# Side-chain swaps in a minibinder against a Caulobacter DUF4020 protein

The target was a DUF4020 domain-containing protein from Caulobacter.

Target sequence: MGFDLGYLRELAEDALEHPGWSGLSDYFRFRHQGLRREALEALDVFMAGAVTWPLAQRVTLVVWIGEKRMAYRGQPEAVLPVPLFRLLVRPTLEEWVAAKPFDPWPLVWLARLSSGGSTWHAPPQPFLREALERDPLFAPARLDLVAAVLADIAFHQHELPDAYLGDARADLAALGEARGLLAGLDDDSVADLAPRIAWARSEALAWLEREAAV

Starting binder: SREIVWEIRKILKELYYEIRGEGYEVINRIFFETGDDELIPELKKDFKEEVTEIFKELYKIVFLIEKALE

Structure prediction before any mutation:
Amino acid sequence: MGFDLGYLRELAEDALEHPGWSGLSDYFRFRHQGLRREALEALDVFMAGAVTWPLAQRVTLVVWIGEKRMAYRGQPEAVLPVPLFRLLVRPTLEEWVAAKPFDPWPLVWLARLSSGGSTWHAPPQPFLREALERDPLFAPARLDLVAAVLADIAFHQHELPDAYLGDARADLAALGEARGLLAGLDDDSVADLAPRIAWARSEALAWLEREAAV
Amino acid sequence: SREIVWEIRKILKELYYEIRGEGYEVINRIFFETGDDELIPELKKDFKEEVTEIFKELYKIVFLIEKALE
């Protein structure tokens, strides 16, 4: 359950196709083999070199890691271990945010990859809203923000019909914003989100109608 | 009073993420260093569930305060 050994072997092979990534390939190969100490030693050596790379090369690496971590169904710490996130990935994303003030991507990656770190305590919405300040039409941030709004509202509604654990009127406003964020996106991208918005809206309205009948 | 309830909910949401993040970091460090990192996802799930249950109770208290103020 906690890992997919075939995926780690594939990552080791894929990493070798990038010049200078052999240390990262060694990390994945040792993790595939269950050799934790050897994997971490290879990772330390790799990171010592990689932190000196020009920003563009570090960004290519970080995006590759991020995509592989998001695609992985097993234990995410195998693809993105804590030292890799803390010492290389997060600092690279933060430098990217500062260096490219009109690029929304590093903020989307911060929202996606920040979990369990000692310095990450913000919910995903602030990163995603800042990404949309940089590019209001940026589909990845719009989709991710709608999902984050729906997760918050699902928490507010999970005790229905007995209690609404949020502000139902504020939730209706947030759902209206979420519907607007989906406008103009392709149908396949919004297929799962639009019905969830509609359902959450109907639940908030039903609560307000029951409250008004008192 | 509605403004007070709104502010309390905002504070609870922020605190939830801060506590969850600190607990995840502790879990990552202890188990990654000891070689038990295959258990990390299960331990994070268990920790998240316990923190979530506490905060569900806090949100229910806020709901009861809101109803008492109506």

All structures and effects on binding described here were computational predictions, not measurements.

1. E25Y, in the binder's first helix, reduced predicted binding. Glu25 had made no lasting contact with the target, and the tyrosine variant could not be placed reliably, so the contacts did not explain the loss. The starting design remained the current lead.

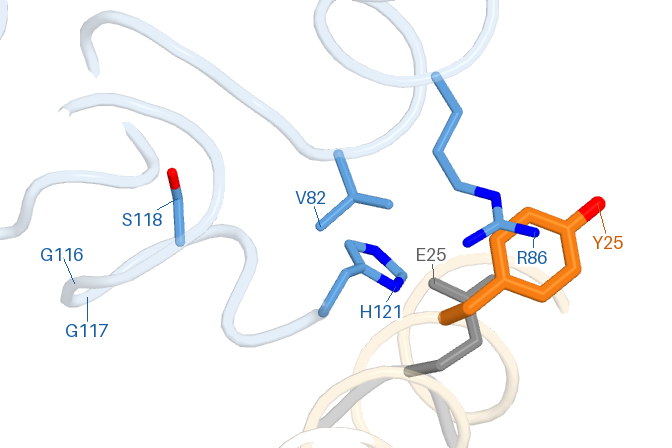
E25Y near target Val82, Arg86 and Ser118, with the old side chain gray, the new one orange and target residues blue. Throughout, dashed lines are the polar contacts of just the one model drawn; the text follows the consensus of the predictions, so the two can differ.

2. Together, E33Q in the first helix and G35W in the connecting loop reduced predicted binding. Binder Glu33 had no regular partner on the target, and Gly35 only grazed target Arg36. The variant's position was uncertain, and neither swap could be blamed alone.

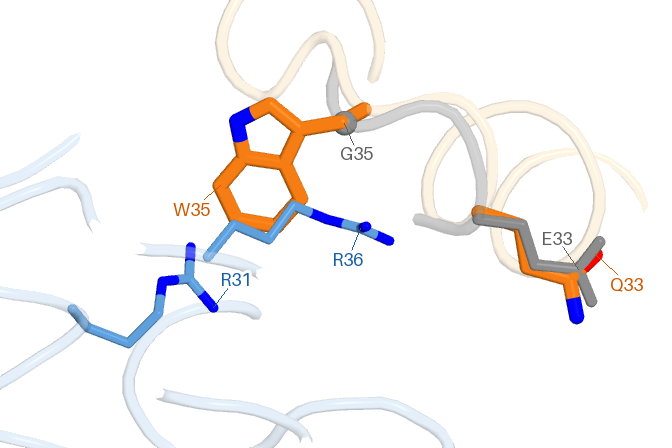
G35W and E33Q, overlaid on the earlier design's pose near target Arg31 and Arg36.

3. Predicted binding was reduced by F32M, near the end of the first helix. Binder Phe32 had rested against target Leu40 and Pro83, with a backbone hydrogen bond to Arg36. Flexible methionine may have replaced the ring poorly in that arrangement, though no dependable model of the complex emerged.

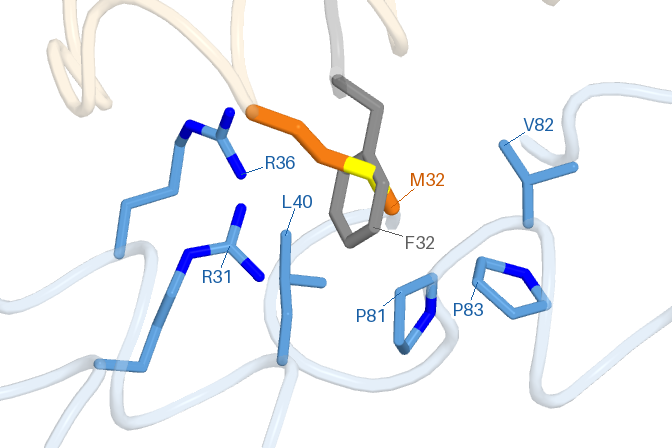
F32M beside target Arg36, Leu40 and Pro83.

4. The second-helix pair D37S and K60H reduced predicted binding. Binder Asp37 had formed a salt bridge with target Arg31, and binder Lys60 another with target Glu159. Serine and largely neutral histidine would give up both charge pairs, a plausible cost, but the variant could not be positioned with confidence.

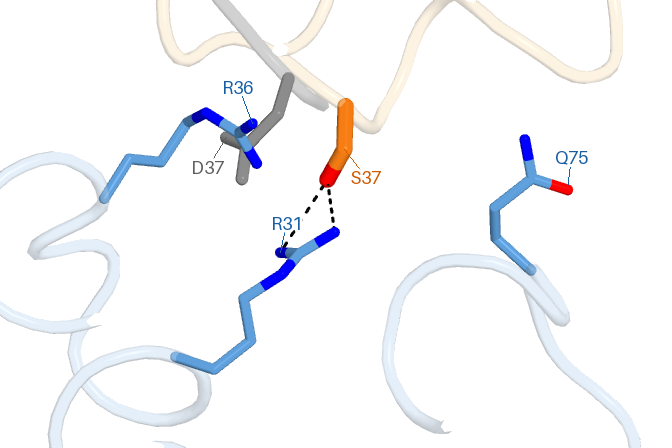
D37S with target Arg31, Arg36 and Gln75.

5. With E22H and F32V, both in the first helix, predicted binding was reduced. Binder Glu22 had no consistent target contact, whereas Phe32 lay against target Leu40 and Pro83. Valine may not have reproduced that packing, but the paired swaps and an uncertain pose left the cause open.

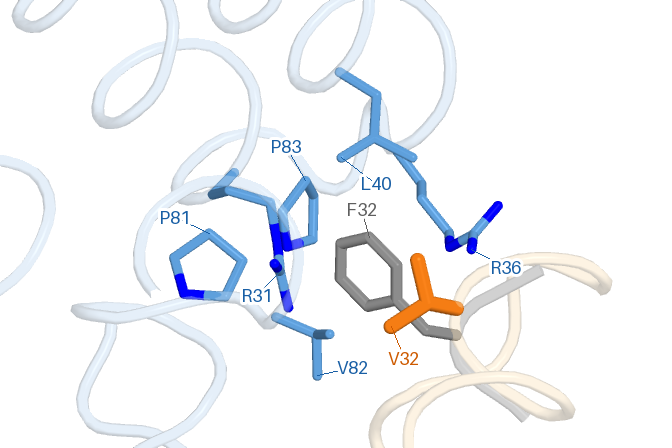
F32V, superimposed on the earlier design's pose by target Arg36, Leu40 and Pro83.

6. W6N, early in the first helix, improved predicted binding. Tryptophan had only brushed target Asp167, while asparagine settled against it and formed a hydrogen bond. A small amide probably suited this acidic loop residue better than a bulky ring did. Binder Tyr17 also gained contact with target His121, and the variant became the current lead.

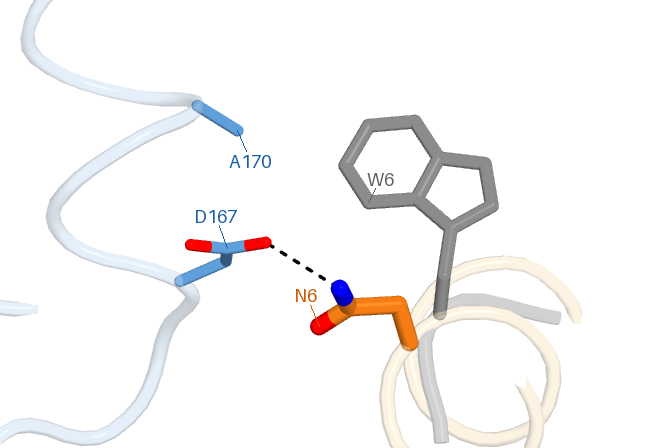
W6N next to target Asp167 and Ala170.

7. F63L, late in the second helix, greatly reduced predicted binding. Binder Phe63 had nestled against target Ala163 and Trp207, and the leucine variant found no reliable placement. Since leucine is also hydrophobic, the site seemed to depend on the ring's size or flat aromatic face.

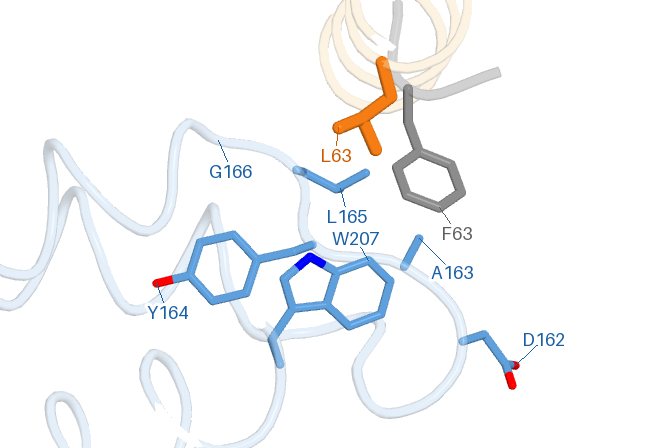
F63L among target Ala163, Leu165 and Trp207.

8. Combining D37E and Y59V in the second helix reduced predicted binding sharply. In the current lead, Asp37 formed a salt bridge with target Arg36, and Tyr59 lay against target Phe155 and Leu165. Glutamate kept the charge while valine removed a ring, which suggested lost packing, but the swaps were not separated and the resulting pose was doubtful.

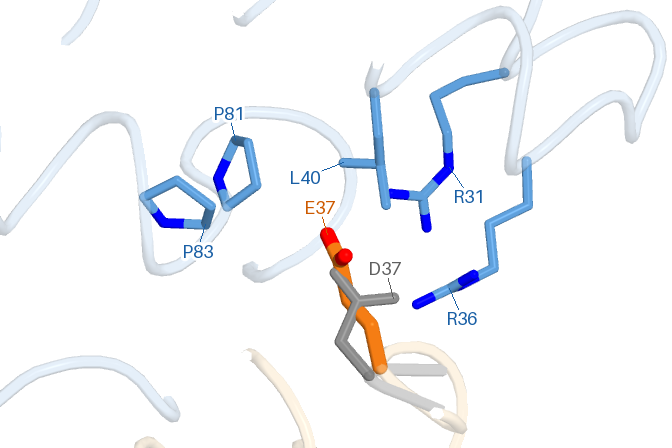
D37E, laid over the earlier design's pose near target Arg31 and Arg36.

9. The loop swap G35Q left predicted binding essentially unchanged. Glycine had scarcely reached target Arg36, whereas glutamine leaned on target Leu40. There appeared to be room for a side chain, but the added contact brought no clear benefit, and the current lead kept Gly35.

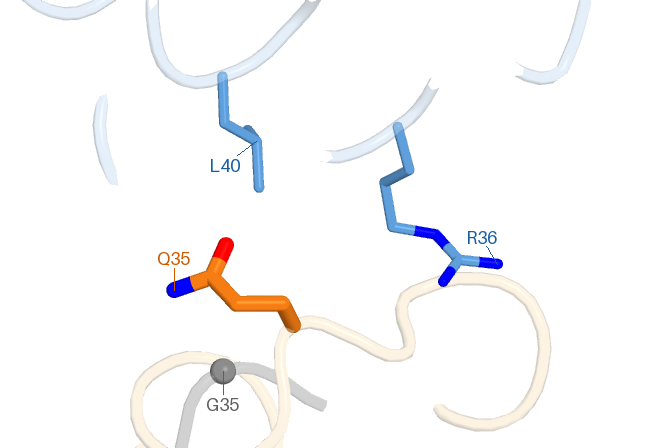
G35Q alongside target Arg36 and Leu40.

10. Predicted binding was about the same after I40T in the second helix. Isoleucine had made marginal contact with target Glu77, and threonine had no lasting partner. Binder Arg20 and Tyr24 also lost their contacts with target His121, at little apparent cost. The swap was not kept.

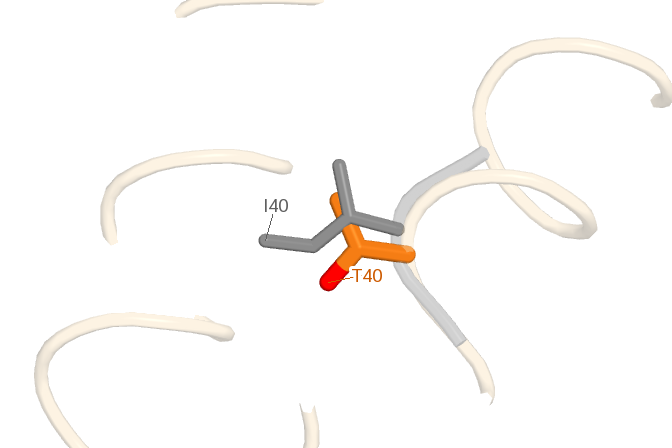
I40T, with the old binder overlaid on the new pose and no target residue near enough to draw.

11. F32G in the first helix and P41Y in the second greatly improved predicted binding. Binder Phe32 had pressed on target Pro83, while glycine only skimmed Val82 and Pro83. Binder Tyr41 kept proline's contact with target Gln75 and added Pro76. Elsewhere, binder Arg9 and Asn28 gained hydrogen bonds to the backbones of target Leu165 and Thr119, respectively, and binder Tyr17 reached target Pro124, although the salt bridge from binder Asp37 to target Arg36 disappeared. Removing a helix-disrupting proline and a bulky ring may have let the binder reseat, but neither swap could be credited alone. Both entered the current lead.

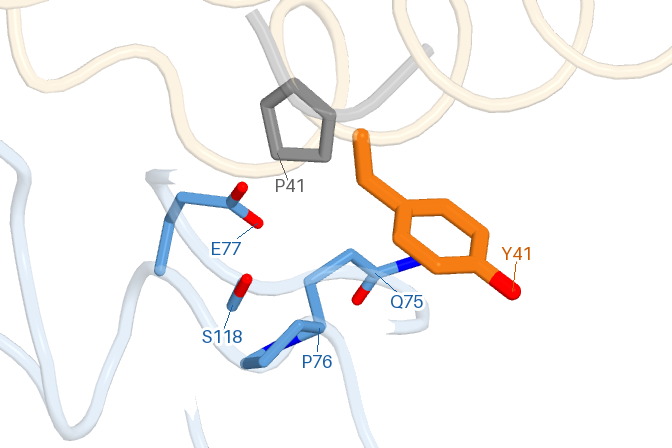
P41Y by target Gln75, Pro76 and Glu77.

12. G32Q reduced predicted binding. Glutamine made fuller contact with target Val82 than glycine had, but neighboring binder Glu33 lost a salt bridge with target Arg86. The new packing may have been worth less than that charge pair, and Gly32 stayed.

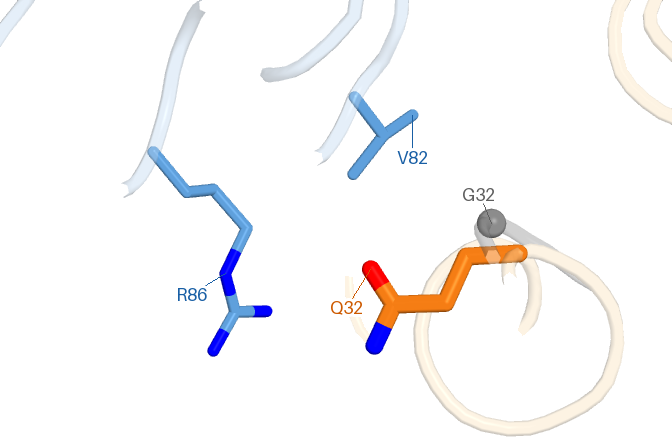
G32Q near target Val82 and Arg86.

13. Tried alone on the current lead, G35W strongly reduced predicted binding. Binder Gly35 had made a backbone hydrogen bond to target Arg31; tryptophan instead lay across target Arg36, Ala39 and Leu40. Binder Tyr41 picked up target Met1, but the hydrogen bonds from binder Arg9 and Asn28 and the salt bridge from Glu33 were lost. Glutamine had been tolerated here in an earlier lead, so the much larger ring may have pushed the binder out of register.

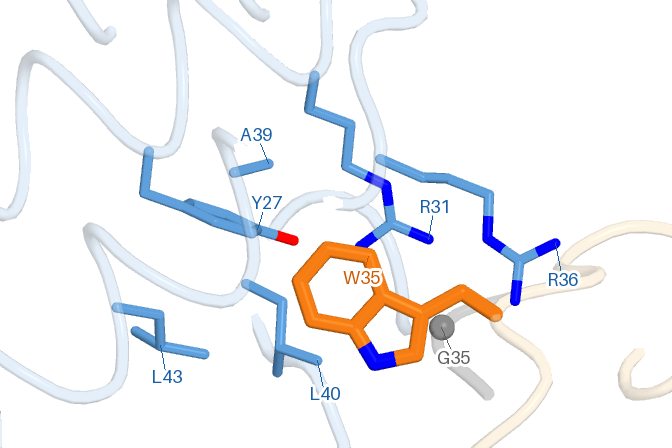
G35W with target Arg31, Arg36, Ala39 and Leu40.

14. R20V, midway along the first helix, improved predicted binding. Arginine had both touched and hydrogen-bonded to target His121, and valine kept only the packing. Meanwhile binder Tyr24 gained contact with target Trp120, and binder Asp37 formed a hydrogen bond to the backbone of target Ala78. A compact nonpolar side chain perhaps allowed a closer overall fit. Val20 was carried forward.

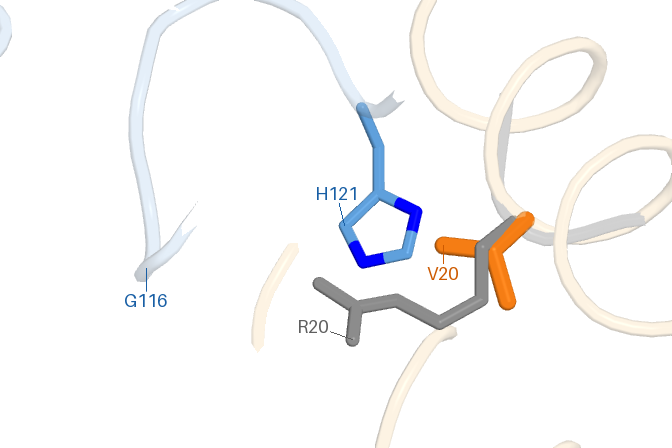
R20V beside target Gly116 and His121.

15. E38Y, early in the second helix, left predicted binding roughly unchanged. Both side chains rested on target Gln75, but the backbone hydrogen bond to that residue was lost, as was the one from binder Asp37 to target Ala78. The ring's packing may have offset these losses. The current lead retained Glu38.

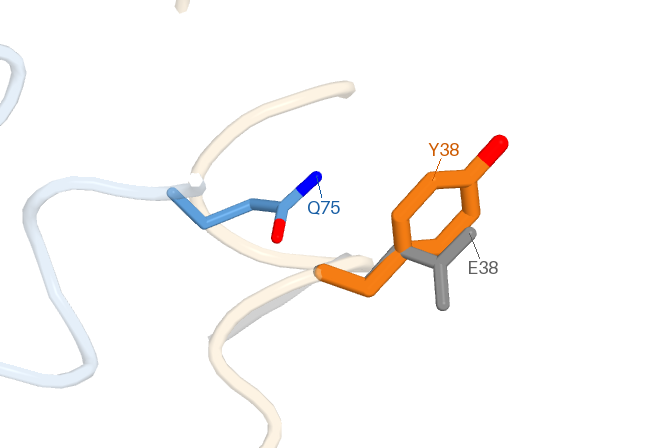
E38Y next to target Gln75.

16. Y24R and Y41Q, one in each helix, reduced predicted binding by a wide margin. At binder position 24, packing against target Trp120 and His121 gave way to a hydrogen bond with the Gly117 backbone. At position 41, contact with target Pro76 was exchanged for contacts with Gln75 and Glu77, including a hydrogen bond to the latter. Binder Gly35, Asp36 and Asp37 also lost contacts. The new polar bonds apparently could not replace the aromatic packing, though each swap's share was unknown.

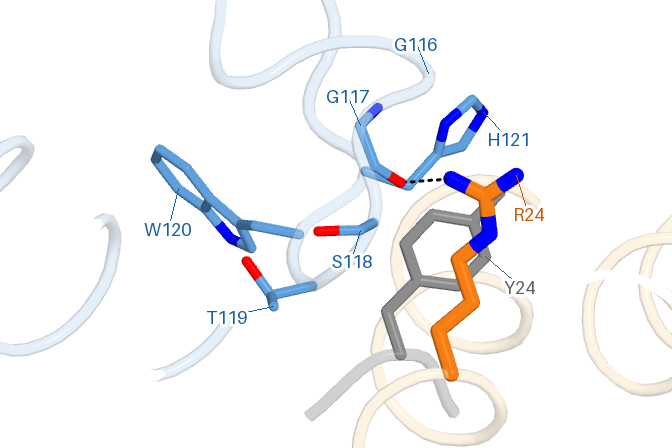
Y24R near target Gly117, Trp120 and His121.

17. With Y59G, predicted binding was reduced. Binder Tyr59 had covered target Phe155 and Leu165, whereas glycine hardly reached Leu165. Lost hydrophobic packing was the likely cause, consistent with the earlier variant containing Val59, and glycine may also have loosened the helix.

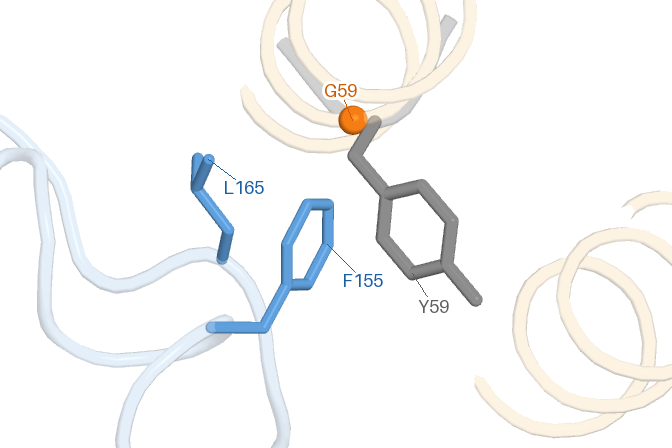
Y59G with target Phe155 and Leu165.

18. R9G, in the first helix, reduced predicted binding substantially. Binder Arg9 had hydrogen-bonded to the backbone of target Leu165 and lain against Gly166, and glycine maintained neither contact. Arginine's reach and hydrogen-bond donors probably helped anchor this end of the helix to the target loop.

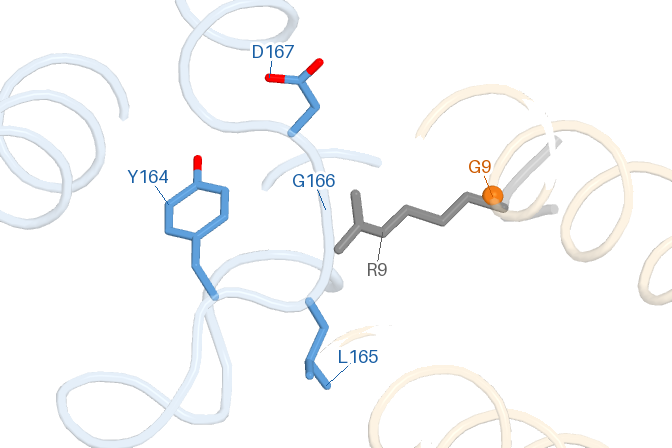
R9G by target Leu165, Gly166 and Asp167.

The best design was the one from trial 14, carrying W6N, R20V, F32G and P41Y. Its predicted binding was greatly improved over the start, and its interface was modelled with confidence.

Final binder: SREIVNEIRKILKELYYEIVGEGYEVINRIFGETGDDELIYELKKDFKEEVTEIFKELYKIVFLIEKALE

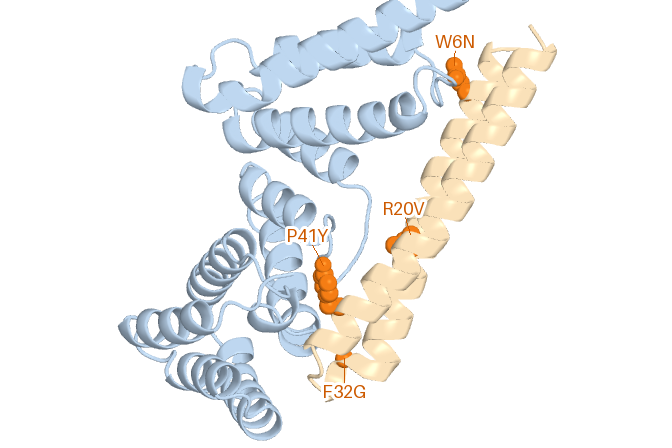
The whole final complex, with the target pale blue, the binder pale orange and side chains that differ from the start as orange spheres.

The predictions favored a binder with aromatic side chains on the target's rings and nonpolar patches. The clearest cases were binder Phe63 against target Ala163, Leu165 and Trp207, and Tyr59 against target Phe155 and Leu165. Binder Tyr24 on target Trp120 and His121, and Tyr41 on target Pro76, also appeared useful, although they were changed only in paired swaps.

Along the target loop from Leu165 to Asp167, the predictions favored hydrogen-bond donors: a long arginine at binder position 9 and a short asparagine at position 6. Beside target His121, compact valine was preferred to arginine at position 20. The final model also paired binder Lys13, Lys44, Lys60 and Lys67 with target Asp152, Glu77, Glu159 and Glu211, and binder Glu33 and Asp36 with target Arg86 and Arg36, though none of these binder residues was swapped alone.

The changes to avoid, by these predictions, were shrinking the binder's anchors at positions 9, 59 and 63, placing tryptophan at loop position 35, and replacing Gly32 with glutamine once Tyr41 was present. Extra local packing was not favored when it came at the expense of hydrogen bonds and salt bridges elsewhere.